Nanobody mutations against a Pseudomonas antitoxin domain protein

The target was the antitoxin Xre/MbcA/ParS-like toxin-binding domain-containing protein from Pseudomonas.

Target sequence: MSQLELLRLVQTGFFFSDVKCMVESSSLFKARNLVRRITGISTRSVHRLSHSVQAHRLDAQQSAVAFQYAKGLELASKVFGSQMLAEQWLCRPCGRLMGFVPFEMLDTSLGFSVVADYLERLRLGVYQ

Starting nanobody, numbered sequentially along the chain: QVQLVESGGGLVQAGGSLRLSCAASRRLSSLSAMAWFRQAPGKEREFVAKISLSDGSTTYGDSVKGRFTISRDKGKNTVYLQMDSLKPEDTAVYYCAAAPSLFLISFRGFVDYWGQGTQVTVSS

Predicted starting complex, target first:
Amino acid sequence: MSQLELLRLVQTGFFFSDVKCMVESSSLFKARNLVRRITGISTRSVHRLSHSVQAHRLDAQQSAVAFQYAKGLELASKVFGSQMLAEQWLCRPCGRLMGFVPFEMLDTSLGFSVVADYLERLRLGVYQ
Amino acid sequence: QVQLVESGGGLVQAGGSLRLSCAASRRLSSLSAMAWFRQAPGKEREFVAKISLSDGSTTYGDSVKGRFTISRDKGKNTVYLQMDSLKPEDTAVYYCAAAPSLFLISFRGFVDYWGQGTQVTVSS
Repeated sequence: MSQLELLRLVQTGFFFSDVKCMVESSSLFKARNLVRRITGISTRSVHRLSHSVQAHRLDAQQSAVAFQYAKGLELASKVFGSQMLAEQWLCRPCGRLMGFVPFEMLDTSLGFSVVADYLERLRLGVYQ
Repeated sequence: QVQLVESGGGLVQAGGSLRLSCAASRRLSSLSAMAWFRQAPGKEREFVAKISLSDGSTTYGDSVKGRFTISRDKGKNTVYLQMDSLKPEDTAVYYCAAAPSLFLISFRGFVDYWGQGTQVTVSS
């Protein structure tokens, strides 16, 4: 997928239900109330929207953040060999990232870029 | 170049069951997930269920949770959707999907391979 195609999808906005399903596939994202953190929508409203026949789209900023979390977990899972190990790494201060906690970096484009670049360098063996 | 072929669709009465199959034409070594989506007439294609090809973990859409079960054959490139307690609202074309990302496959724009679809019709 090209960066321009990704930009188009993000600007169109992801469906709320799709983001909820992404979050449901991670115990870390569920434990951190990520749907609420991304959307500002309460747990009760999440339940109501999940059962609505009307498709609800997130805006571009919310969609970009949802992508950053999903991509961050995907990249970490590939690097560390499992989703469980990736989630453990995301939650801990990382010395190679000046002690920042990678999960807490994913909510901004700059923080995401730093985490993604680090994980890509690990995947390619640059930090050996 | 993966082709996905669905089978098992048909007409069934409400409360009944169907089992859908999706066979991949070749190994899915570059893919991490398979999923089922469905599309009723005049509606957007809706996520139904997904399964990790690495550890077998599953996730379900809210409208089917507790009624549908996604599974796979180990050693085969086949994924199943067991659909129980079917309702008229489950009437749709069901599509098999595959993608390199377990997390991004839920975002329907990130599916690499779609099947042709199989019709499921649930009568009252």

Every structure and binding outcome here came from computational prediction, not from experiment.

The first mutant, F110A, was predicted to leave binding about unchanged. In the nanobody's CDR3, Phe110 had lain against the target's Met1, Leu6, Leu9, Phe14 and Phe67, whereas alanine reached only Met1. Binder Arg108 gained a backbone hydrogen bond to target Asp18, which may have compensated, but the ring seemed dispensable. The starting design remained the incumbent.

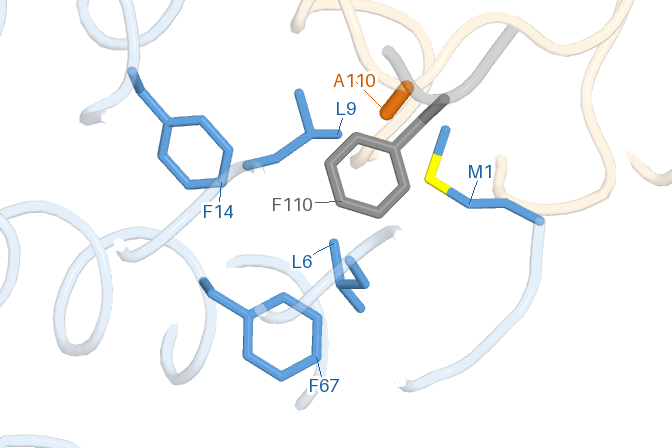
F110A beside target Met1, Leu6, Leu9, Phe14 and Phe67, with the old side chain gray, the new one orange and target residues blue. The close-ups each come from a single predicted structure, whose polar contacts are dashed; only those that persist from model to model count as bonds in the text.

S101A/L104I was predicted to diminish binding sharply. Both positions lay in CDR3, where Ser101 had hydrogen-bonded to target Glu74 and Leu104 had rested on target Phe67 and Ala70. Alanine has no hydroxyl and isoleucine branches nearer the backbone, so either could have mattered. No reliable bound structure emerged to separate them.

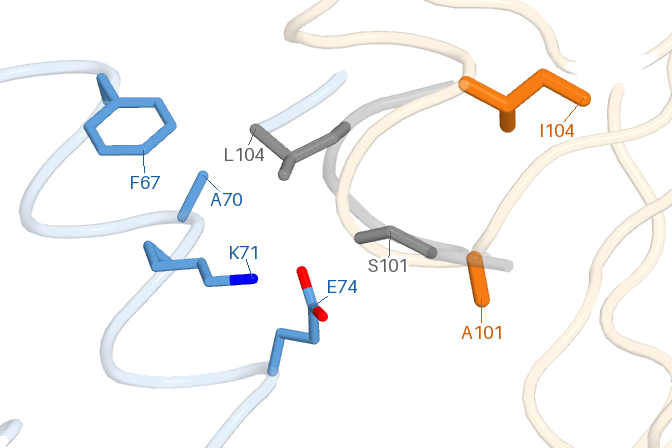
S101A/L104I overlaid on the incumbent's pose, near target Phe67, Ala70 and Glu74.

For F103M/R108Y, also in CDR3, the predicted effect was neutral, and the incumbent stayed. Met103 kept the old ring's contacts with target Ala70, Leu73 and Glu74, while trading Gln83 for Met22 and Phe29. Tyr108 only grazed target Asp18, giving up the arginine's salt bridge there and its packing against Phe15. Either both mutations were tolerated or one offset the other.

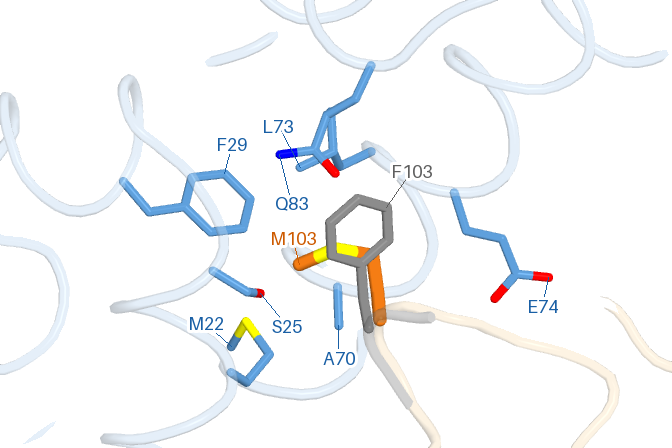
F103M among target Met22, Phe29, Ala70, Leu73, Glu74 and Gln83.

S101A alone had a strongly negative predicted effect. Removing the hydroxyl that bonded to target Glu74 left no trustworthy pose, suggesting that this polar link helped anchor CDR3. The mutation was enough to account for the S101A/L104I result, leaving the effect of L104I unknown.

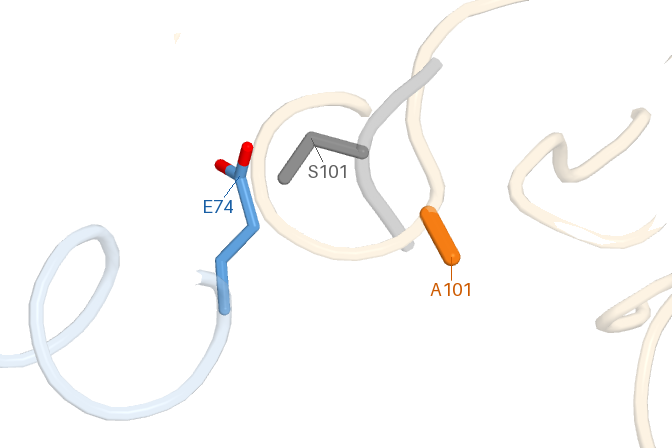
S101A overlaid on the incumbent's pose, beside target Glu74.

With T59L/F107Y, predicted binding fell steeply. In CDR3, Phe107 had nestled against target Phe14, Asp18, Val19 and Met22, but tyrosine lost Val19 and Met22, perhaps because its hydroxyl suited that greasy spot poorly. In CDR2, residue 59 switched from target Glu24 to Cys21, and framework Lys65 lost its salt bridge to Glu24. Either mutation could have been responsible.

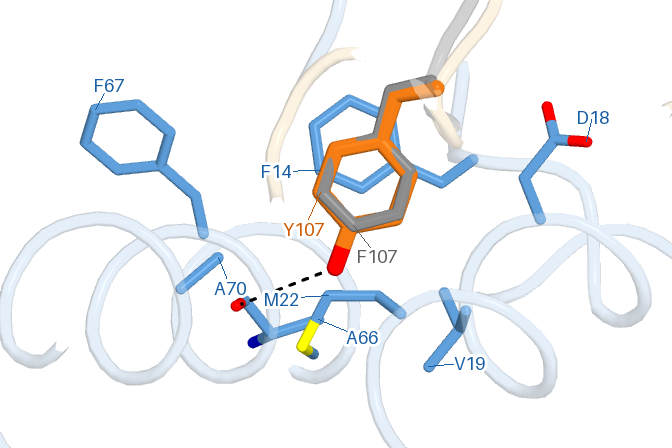
F107Y with target Phe14, Asp18, Val19 and Met22.

F107Y/G109L was also predicted to diminish binding greatly. Gly109 in CDR3 had only brushed target Met1 and Leu9, and without a dependable pose the leucine's fit could not be judged. The recurrence of Tyr107 cast suspicion on it, though it was again not tested alone.

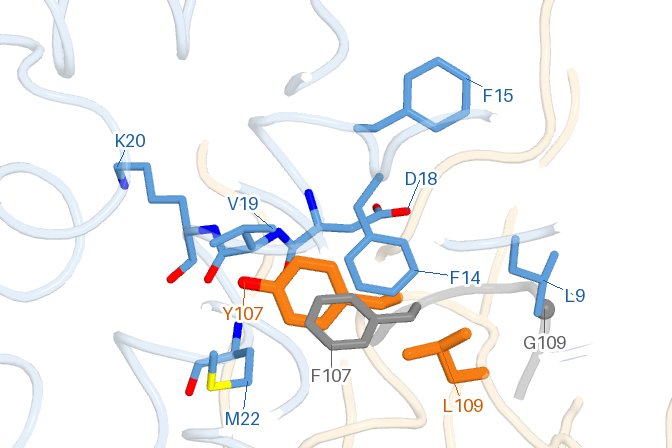
F107Y/G109L overlaid on the incumbent's pose, near target Leu9, Phe14, Asp18, Val19 and Met22.

The predicted effect of F103V/F107E was heavily negative. No convincing complex formed once both CDR3 rings were gone. Valine may have been too short to span target Ala70, Leu73, Glu74 and Gln83, while glutamate would have put a negative charge among nonpolar side chains and next to target Asp18.

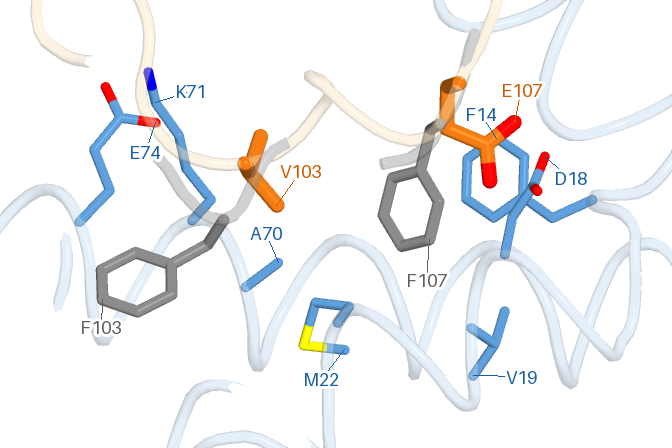
F103V/F107E overlaid on the incumbent's pose, near target Phe14, Asp18, Met22, Ala70 and Glu74.

G109E was predicted to boost binding and became the incumbent. Where glycine had made only glancing contact, glutamate packed against target Leu9, which binder Phe110 relinquished. Binder Arg108 also gained a backbone hydrogen bond to target Asp18. These additions apparently outweighed placing the new carboxylate near the like charge of Asp18.

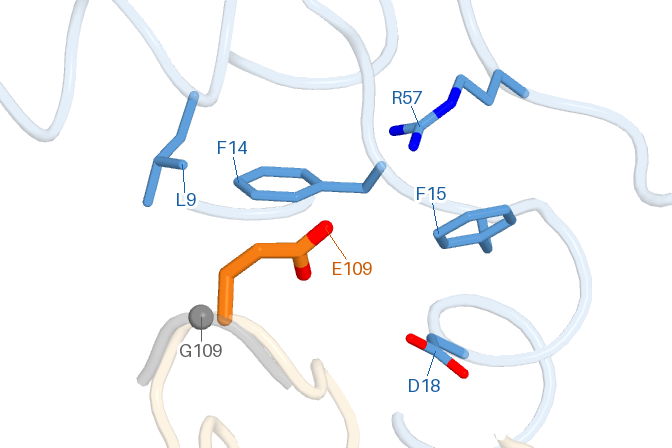
G109E with target Leu9, Phe14, Phe15, Asp18 and Arg57.

On this new background, S101P had a large negative predicted effect. Proline could not supply the serine's hydrogen bond to target Glu74 and would also have constrained the backbone. As with alanine, no credible pose remained.

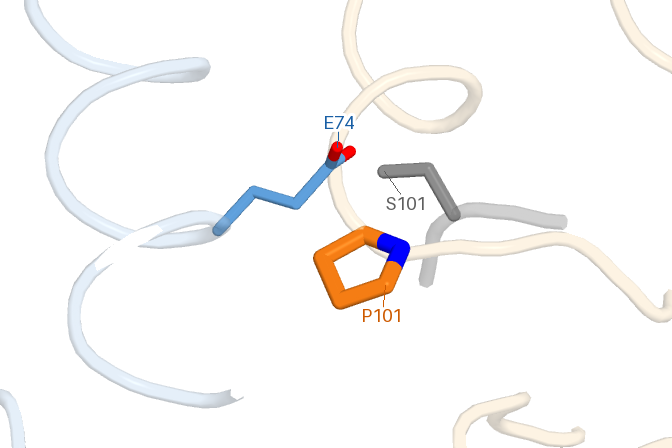
S101P beside target Glu74.

F103M/F107E was predicted to diminish binding severely. It produced no reliable structure from which to read new contacts. Since Met103 had appeared earlier in a neutral mutant, the likelier cause was replacing the Phe107 ring with a charge against target Phe14, Asp18, Val19 and Met22.

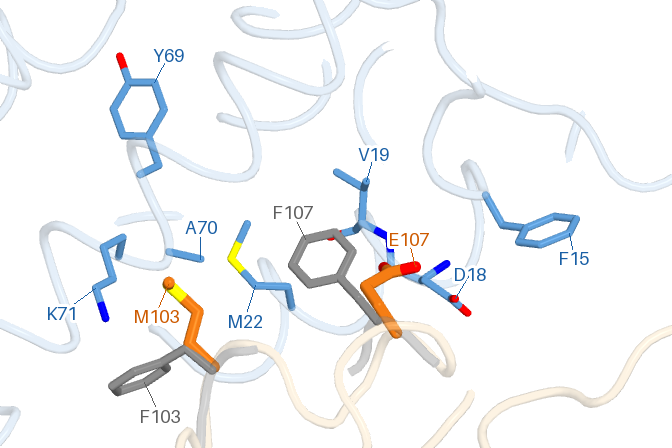
F103M/F107E overlaid on the incumbent's pose, near target Asp18, Val19, Met22 and Ala70.

For S101A/F103Y, the predicted effect was again strongly negative. The serine's bond to target Glu74 was gone, and the pose was too uncertain to show whether tyrosine could take over the packing on target Leu73, Glu74 and Gln83. S101A had been damaging by itself, so this said little about Tyr103.

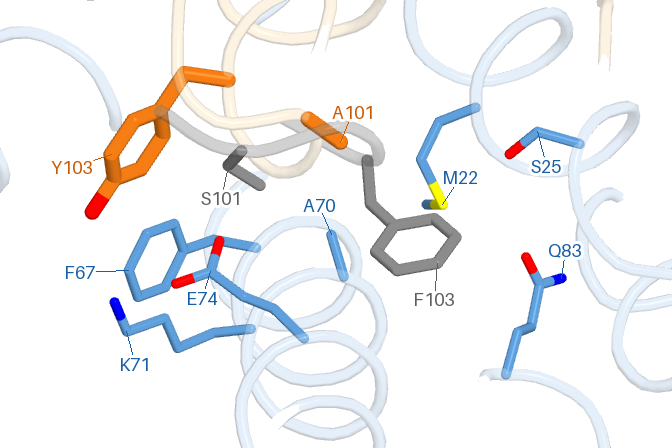
S101A/F103Y overlaid on the incumbent's pose, near target Ala70, Glu74 and Gln83.

S101R/S106G was predicted to diminish binding, though less drastically. Arg101 lost the serine's hydrogen bond and sat near the like charge of target Lys71. In CDR3, Ser106 had packed on target Cys21 and Met22, whereas glycine merely skimmed Asp18 and Cys21. The backbones of binder Leu102 and Phe103 now bonded to target Glu74, which may explain why this replacement of Ser101 cost less than the others.

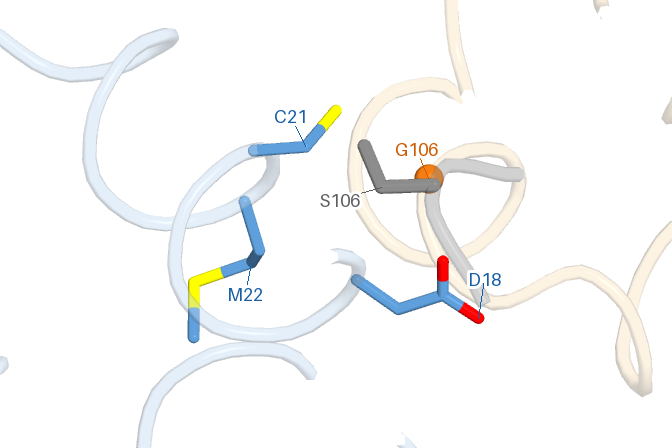
S106G beside target Asp18, Cys21 and Met22.

L102P/F110Y had a positive predicted effect and took over as incumbent, retaining G109E. In CDR3, Leu102 had just grazed target Gln83, and proline made no consistent contact. Tyr110 kept target Met1, Leu6 and Phe67 but lost Phe14. Meanwhile, binder Glu109 gained packing on target Phe15 and no longer sat close to Asp18. That relief, or a stiffer loop from proline, might explain the gain, but neither mutation was isolated.

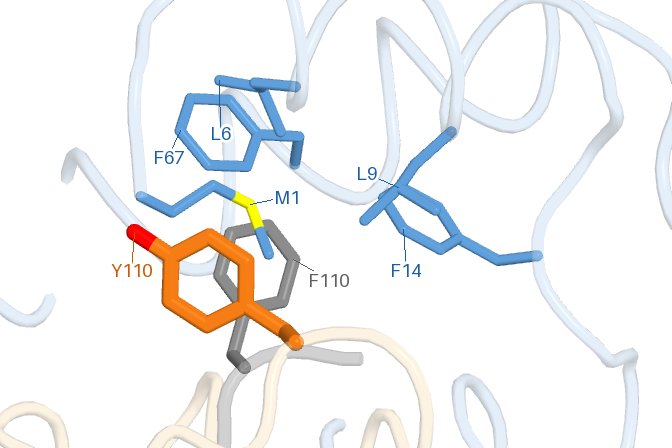
F110Y with target Met1, Leu6, Leu9, Phe14 and Phe67.

A99S/S106F was predicted to boost binding further, and both mutations joined the incumbent. Residue 99, at the start of CDR3, had no lasting target contact before or after. Phe106 kept target Cys21 and Met22 and extended to Ser25, while binder Pro102 and Phe107 picked up target Glu74 and Ala70, respectively. In exchange, CDR2 lost the Lys50 hydrogen bond to Ser25 and the Thr59 contact with target Glu24, and framework Asp62 came near that glutamate's like charge. The new ring was the more obvious contributor, though an indirect role for Ser99 remained possible.

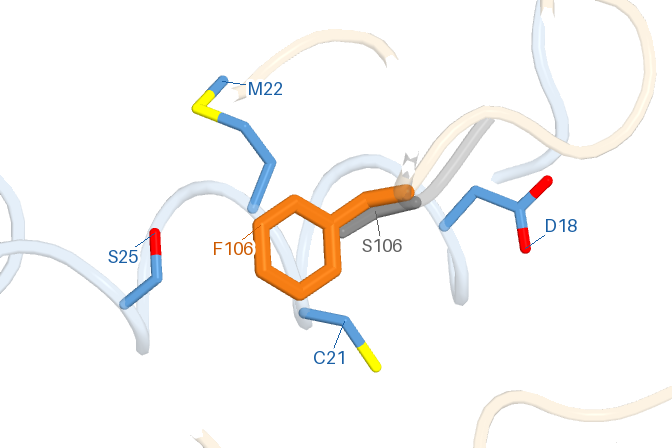
S106F with target Asp18, Cys21, Met22 and Ser25.

F106I had a large negative predicted effect and was not kept. Isoleucine touched target Cys21 but lost Met22 and Ser25. The binder's Ser101 and Arg108 lost hydrogen bonds to target Glu74 and Ser17, respectively, Phe107 left Ala70, and Glu109 was again close to Asp18. Hydrophobicity alone seemed insufficient: a side chain branching near the backbone may have unsettled the loop where a flat ring, or even the original serine, had fitted.

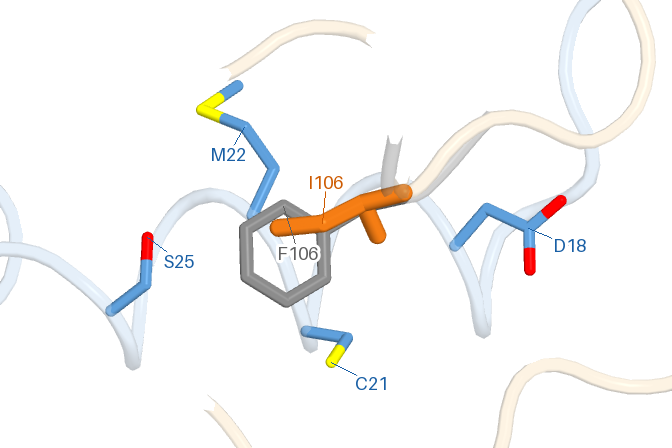
F106I with target Asp18, Cys21, Met22 and Ser25.

The best design overall carried A99S/L102P/S106F/G109E/F110Y and was predicted to bind far better than the start, with a confidently modelled interface.

Final sequence: QVQLVESGGGLVQAGGSLRLSCAASRRLSSLSAMAWFRQAPGKEREFVAKISLSDGSTTYGDSVKGRFTISRDKGKNTVYLQMDSLKPEDTAVYYCAASPSPFLIFFREYVDYWGQGTQVTVSS

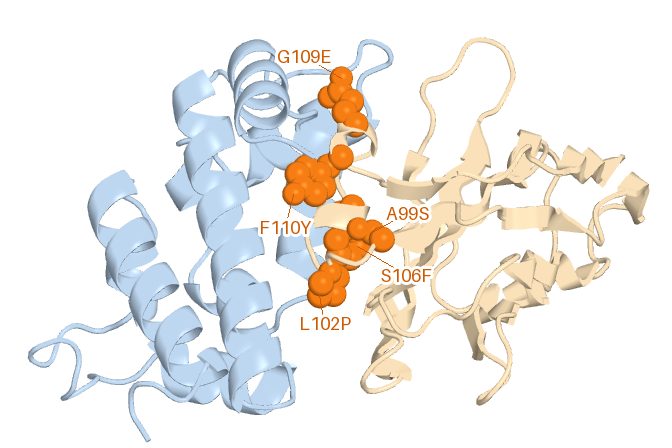
The final complex, with the target pale blue, the binder pale orange and side chains that differ from the start as orange spheres.

The predictions favored a CDR3 that covered the target's hydrophobic helical surface and paired with the charges around it. They preferred serine at binder position 101 for its hydrogen bond to target Glu74, and phenylalanine at 106 over target Cys21, Met22 and Ser25. Every mutant that replaced Phe107, which lay against target Phe14, Val19 and Met22, fared much worse, although each carried another mutation. Glutamate beat glycine at 109, and in the final model it packed on target Leu9 and Phe15 and formed a salt bridge with Arg57.

Binder Phe103 and Leu104 supplied nonpolar packing around target Ala70, and Arg108 paired with target Asp18. Framework Phe47 and Asp62 met target Cys21 and Lys20, but were never varied. Positions 103, 108 and 110 appeared to allow some latitude, and Pro102, Tyr110 and Ser99 were favored only as parts of double mutants. The predictions argued against alanine or proline at 101, isoleucine at 106 and, less directly, a hydroxyl or negative charge at 107.